Side-chain changes in a minibinder for a YCII-related domain-containing protein

The target was a YCII-related domain-containing protein from Emcibacteraceae.

Target sequence: MNRYEVAIYNEAVRQAYAEGKKHPNYDKAWGDLRYLEVEAESEEDALRIVEKHHPPRHGFIIGDIMLLKEFID

Starting binder sequence: EKLKVYEPKKDKDDPNAFYSIFKVEIDGKDLRARVRIDLKGNILSAIVYPDSTGRVISKNFLSDDLEKAIKAFLKKHLPKMLKALASQ

Folding the sequences together gives this model.
Amino acid sequence: MNRYEVAIYNEAVRQAYAEGKKHPNYDKAWGDLRYLEVEAESEEDALRIVEKHHPPRHGFIIGDIMLLKEFID
Amino acid sequence: EKLKVYEPKKDKDDPNAFYSIFKVEIDGKDLRARVRIDLKGNILSAIVYPDSTGRVISKNFLSDDLEKAIKAFLKKHLPKMLKALASQ
């Protein structure tokens, strides 16, 4: 098991608030990048887990993924 | 306070930059600073977010104590960070 940090935002929310509107399901903060931690066996598995809970069809965009491996503890 | 540092990662959009995550406890809160750094160890930009929420609370501002700790780490460990980046 590895730990990953996934940068994610909702493009539909970002567009709605740029137009002075509200998104019916997600608050304004989802229009900004949020950094989620995921435990997974691989980067591909981490992305699959995140997309299950934040599906692209609902407007979610993954911007980056990073392995959280300690450097000089 | 103890600074925990995660392995650096190349900036896919800038070959002369990399980023790393620095974790620290300040006033009982676990915070992360995701910091973009040039190959000479200068801080180019930073965002700060609580470990628990991942929602950015500060852009391009590091507290004096956190900035000092990060700069001290970079001064001491930049060669090792660059070596780790070269093996990616």

None of these binders was made or assayed; all structures and binding effects are predictions.

1. T53H/G54Y changed two binder loop residues whose backbones hydrogen-bonded to target Arg34 and Tyr35, respectively. Against the starting sequence, the initial running best, this design was probably a far weaker binder. Both bonds vanished and the new rings only grazed the target, suggesting that the loop could not approach closely with such bulk.

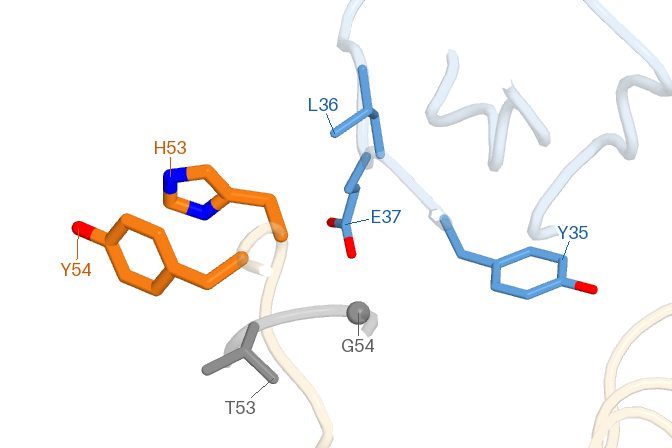
T53H/G54Y near target Tyr35, Leu36 and Glu37, with the old binder overlaid on the new pose (old side chains gray, new orange, target residues blue). Throughout, dashed lines are the polar contacts of just the one model drawn; a bond that most other predictions lack is treated as absent in the text.

2. G54A/F73V altered the same glycine and the binder's helical Phe73, which lay against target Phe71. Much predicted affinity was lost. Ala54 made no backbone bond to target Tyr35, and Val73 did not reach target Phe71. Even a methyl group may disturb this loop, although the missing aromatic contact could also have contributed.

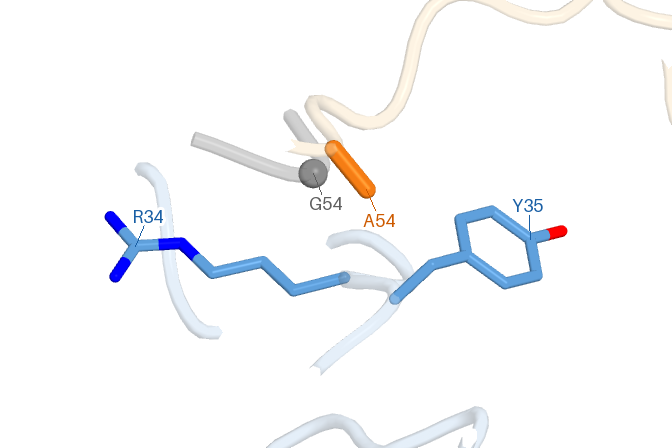
G54A beside target Arg34 and Tyr35.

3. R32L/Y49F/F73L replaced Phe73 and two binder strand residues: Arg32, salt-bridged to target Glu5 and Glu37, and Tyr49, which hydrogen-bonded to target Glu5 and contacted target Tyr35. The computed effect on binding was strongly unfavorable. The binder shifted, Leu32 and Phe49 met target Glu37, and Leu73 had no stable partner. Greasy side chains probably compensated poorly for polar bonds to the glutamates.

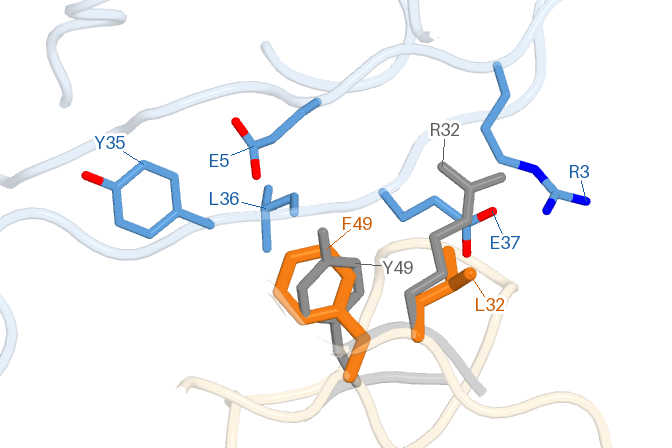
R32L/Y49F near target Glu5, Tyr35 and Glu37, with the old binder overlaid on the new pose.

4. Y6F/Y49F/R55P changed Tyr49, the first strand's Tyr6, which rested on target Leu68, Lys69 and Glu70, and the loop's Arg55, which lay against the like-charged target Arg34. The model indicated a greatly weakened interface. Phe6 kept its contacts and Pro55 touched target Leu36, but Phe49, lacking a hydroxyl, lost target Glu5. That loss was a plausible cause, as was proline's constraint on the loop.

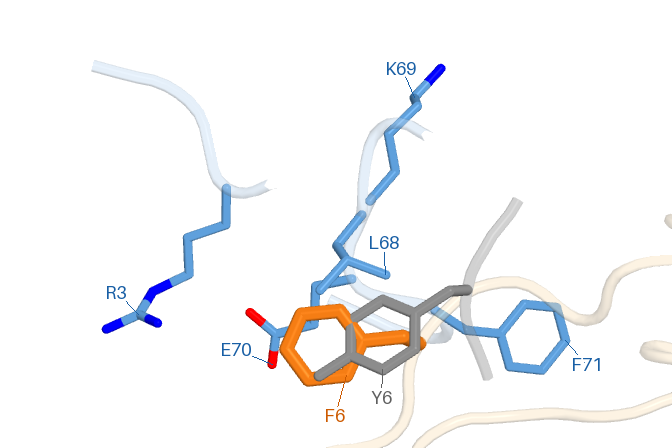
Y6F beside target Leu68, Lys69 and Glu70.

5. R32I/Y49W again replaced two binder partners of target Glu5. Relative to the running best, the design probably bound much less tightly. The binder moved, Ile32 made only glancing contacts, and Trp49 lay against target Glu37. Neither engaged target Glu5, whose carboxylate apparently needed suitably placed hydrogen-bond donors.

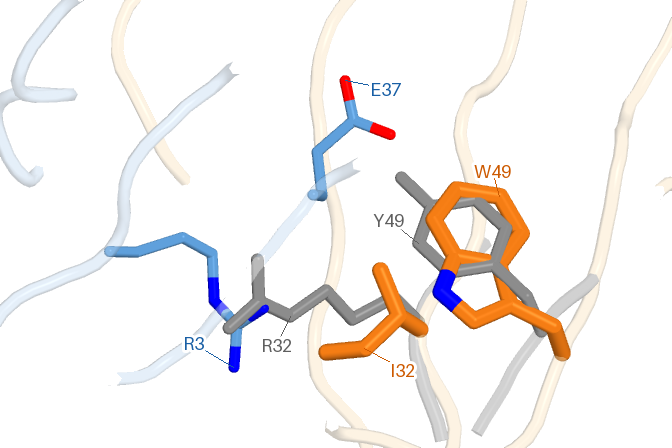
R32I/Y49W near target Arg3 and Glu37, with the old binder overlaid on the new pose.

6. K9R/R34F changed the binder's loop residue Lys9, which bonded to target Asp64 and the Ile65 backbone and touched target Met66. It also replaced the binder's third-strand Arg34, which bridged target Glu5 and Asp64 and contacted target Tyr35. Predicted affinity fell sharply. Arg9 retained only target Met66, while Phe34 touched target Tyr35 and Met66. An uncharged ring between two acids was the likelier culprit.

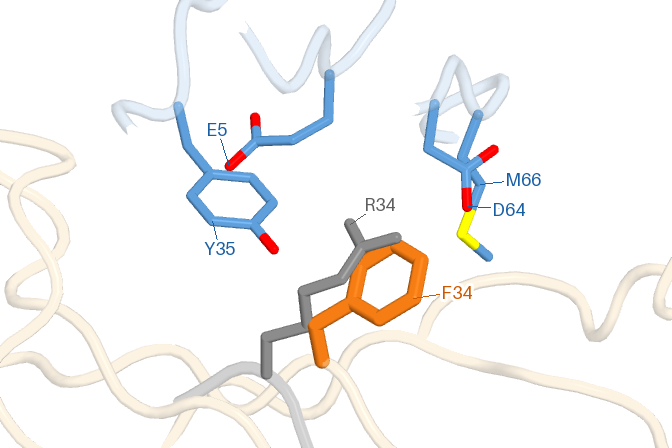
R34F among target Glu5, Tyr35, Asp64 and Met66.

7. K9M/S20P replaced Lys9 and the second strand's Ser20, which had no lasting target contact. The expected effect on binding was unfavorable. Met9 still touched target Met66 but could not reproduce lysine's polar bonds. Pro20 made no contact, although it may have distorted its strand.

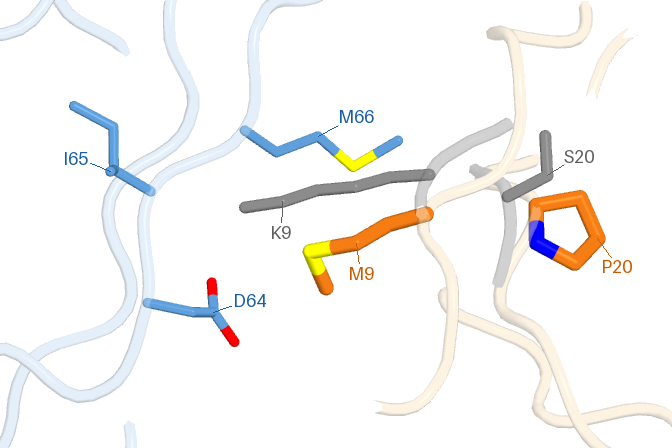
K9M/S20P with target Asp64, Ile65 and Met66.

8. E7M/R32S changed Arg32 and the binder's loop residue Glu7, which held target Lys69 by a backbone bond and a salt bridge and touched target Phe71. The modelled interface was severely weakened. Met7 kept everything but the salt bridge, whereas Ser32 lost touch with the target. Serine was probably too short to serve the glutamates.

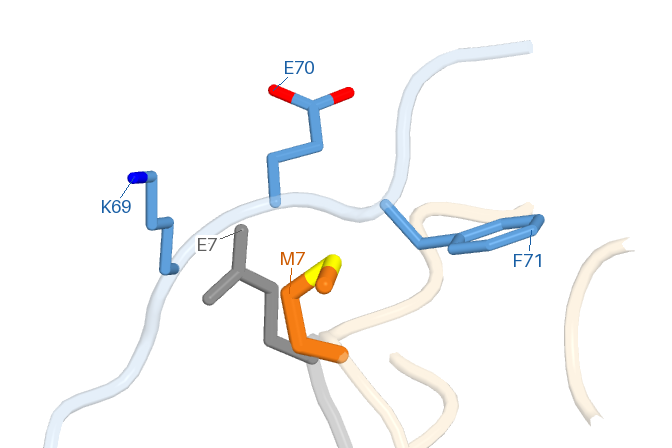
E7M beside target Lys69, Glu70 and Phe71.

9. V5I/E7P/R32H altered Glu7, Arg32 and the first strand's Val5, whose backbone paired with target Phe71. This design was probably weaker than the running best. Ile5 added packing on target Phe71, and His32 hydrogen-bonded to target Glu5, perhaps partly replacing arginine. Pro7, which has no amide hydrogen, lost the backbone bond to target Lys69, a likely cost.

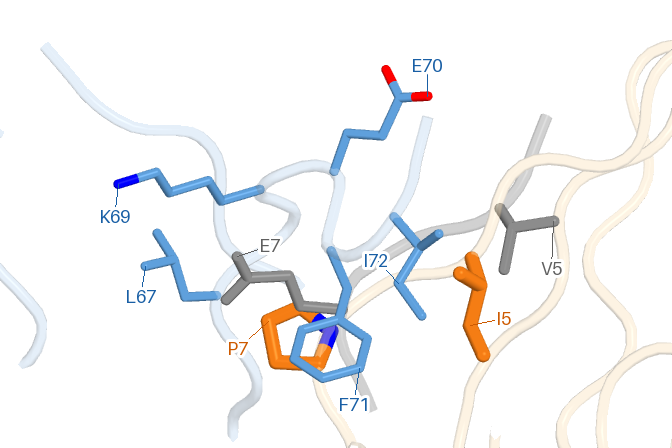
V5I/E7P with target Lys69, Phe71 and Ile72.

10. Y19I/I47V changed two binder strand residues, Tyr19 against target Met66 and Ile47 against target Tyr35. Predicted affinity was gained, and this design became the running best. Both smaller side chains kept their partners, and binder Ile21 gained contact with target Glu5, although binder Arg34 lost its bridge to that residue. Compact, branched side chains may have allowed a closer fit, but neither change was tested alone.

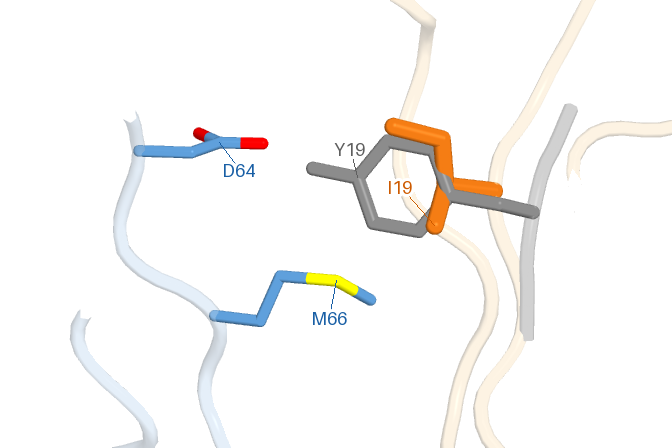
Y19I beside target Asp64 and Met66.

11. E7A/K9R revisited the binder loop residues bridging to target Lys69 and Asp64. The computed effect on binding was essentially null, and the changes were not retained. Ala7 kept the backbone bond, and Arg9 reproduced all of lysine's contacts. The salt bridge at position 7 seemed dispensable, unless arginine masked its loss.

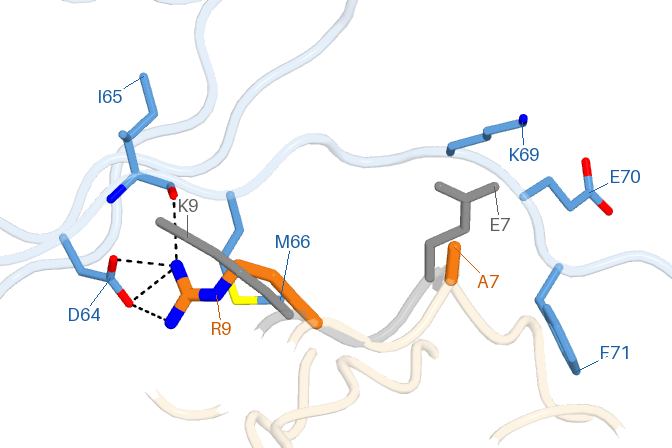
E7A/K9R with target Asp64, Ile65, Met66 and Lys69.

12. K12P/V56I changed two binder loop residues: Lys12, bonded to the backbone of target Gly63, and Val56, resting on target Tyr35. The model left binding about as strong, so the running best stood. Pro12 made no stable contact, while Ile56 reached target Leu33 as well as Tyr35. Either both effects were small or they cancelled.

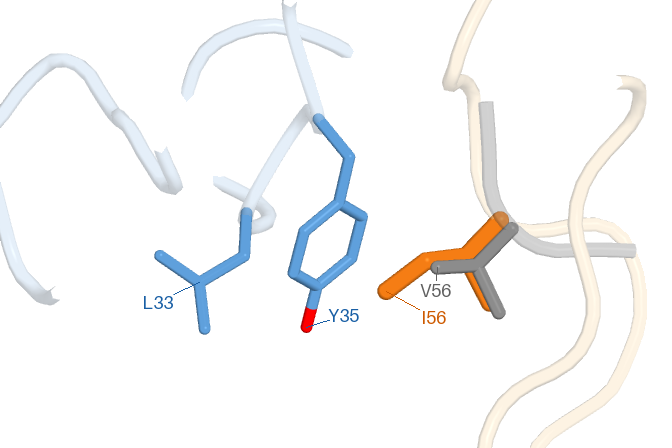
V56I beside target Leu33 and Tyr35.

13. K4R/I19L replaced the first strand's Lys4, which touched target Glu70, and Ile19, on target Met66. The design probably bound about as well as the running best, which was kept. Arg4 formed a salt bridge with target Glu70 and Leu19 preserved the packing, but binder Glu7 lost its bridge. These conservative changes apparently traded interactions of similar worth.

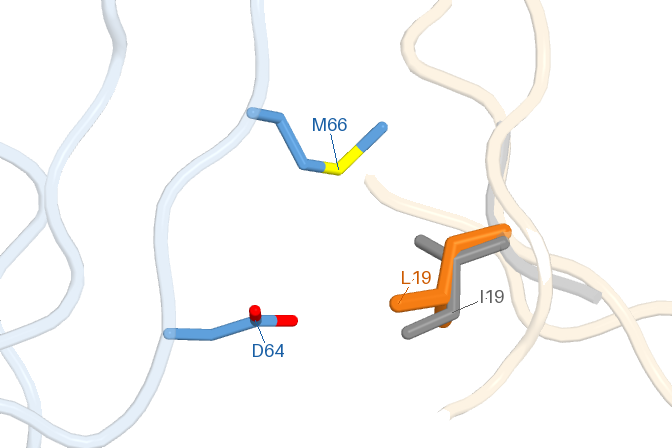
I19L beside target Asp64 and Met66.

14. Y6R/E7I/K80E changed Tyr6 and Glu7, along target Leu68 and Lys69, and the binder's helical Lys80, against target Phe71. Affinity was predicted to fall. Ile7 kept the backbone bond, but Arg6 approached the like-charged target Arg3, and Glu80 only brushed the target. Repulsion and reduced packing were both plausible causes.

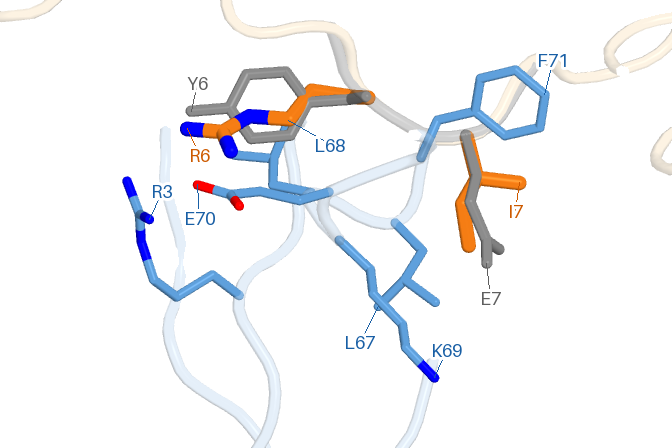
Y6R/E7I with target Arg3, Leu68, Lys69 and Phe71.

15. E1M/K9R/S20V replaced Lys9, the partner of target Asp64, Ile65 and Met66, along with the binder's terminal Glu1 and strand residue Ser20, both without stable target contacts. The predicted effect was favorable, and the design became the running best. Arg9 kept lysine's interactions, binder Lys12 bridged to target Asp64, and binder Arg32 bonded to the backbone of target Tyr35. Valine may have steadied its strand, but no single change could be credited.

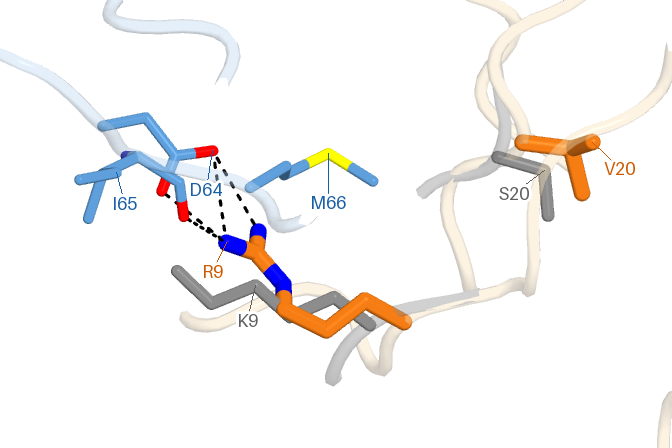
K9R/S20V with target Asp64, Ile65 and Met66.

16. E7Y/P8S/Y49F changed Glu7, the adjacent Pro8, which lay on target Phe71, and Tyr49, a donor to target Glu5. The model showed a much weaker interface. Tyr7 kept the backbone bond, Ser8 touched target Met66 instead of Phe71, and Phe49 again lost target Glu5. The missing hydroxyl and a looser loop may both have mattered.

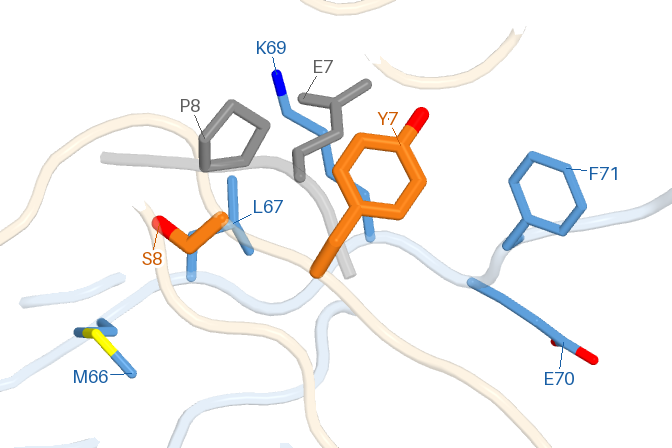
E7Y/P8S with target Met66, Lys69 and Phe71.

17. E7Q/P8K/A84D altered the same loop pair, facing target Lys69 and Phe71, and the binder's helical Ala84, which grazed target Phe71. The design was probably far weaker than the running best. Gln7 bonded to the backbone of target Leu67, Lys8 made little contact and Asp84 none. Binder Val5 and Tyr6 now paired with target Ile72 and Lys69, suggesting that the strand had slipped without its proline.

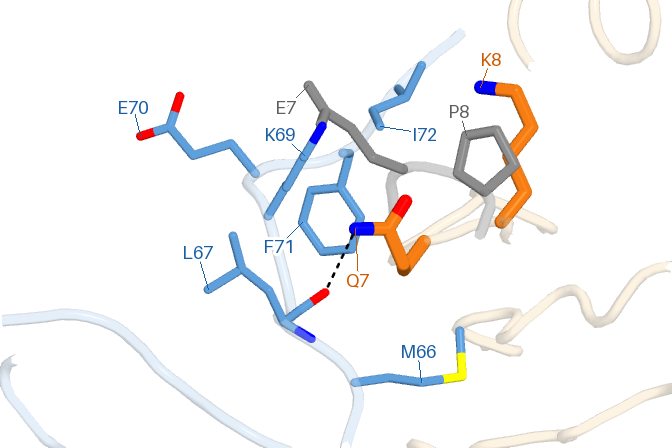
E7Q/P8K with target Met66, Leu67, Lys69 and Ile72.

18. E7L/G54A changed the binder residues whose backbones bonded to target Lys69 and Tyr35. A large loss of affinity was predicted. Leu7 kept its backbone bond, but Ala54 lost contact altogether. Since position 7 had tolerated losing its charge in design 11, the glycine replacement was the more probable cause.

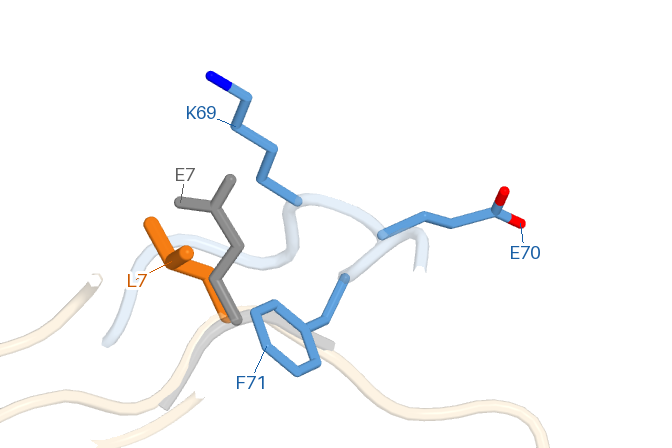
E7L beside target Lys69, Glu70 and Phe71.

The best design overall was design 15, carrying E1M/K9R/Y19I/S20V/I47V. It was predicted to bind far better than the starting sequence, with a confidently modelled interface.

Final binder sequence: MKLKVYEPRKDKDDPNAFIVIFKVEIDGKDLRARVRIDLKGNILSAVVYPDSTGRVISKNFLSDDLEKAIKAFLKKHLPKMLKALASQ

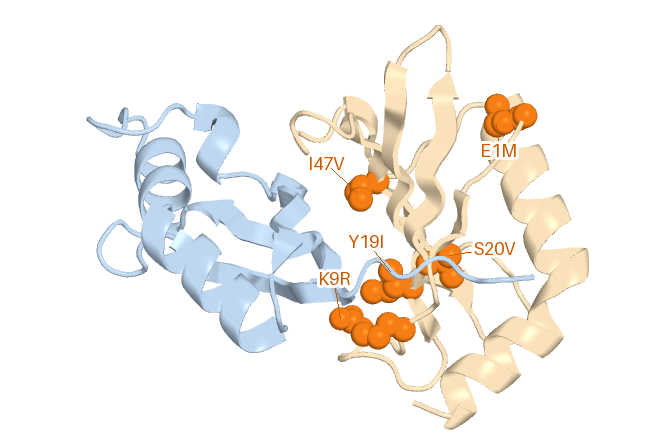
The final complex, with the target pale blue, the binder pale orange and side chains differing from the start as orange spheres.

The predictions favored binders that preserved backbone pairing from positions 5, 7 and 54 to target Phe71, Lys69 and Tyr35, respectively. They favored arginine at binder positions 32 and 34, tyrosine at 49 and a positive charge at 9 to satisfy target Glu5 and Asp64. Compact hydrophobic side chains at binder positions 19, 47 and 56 suited target Met66 and Tyr35, while binder Pro8, Phe73, Lys80 and Met81 surrounded target Phe71. Binder positions 4 and 12 appeared more permissive. Although changes were never tested singly, the predictions argued against replacing the binder's Gly54 or Pro8, putting proline at 7, placing a positive charge at 6 near target Arg3, or stripping the target's acidic patch of its polar partners.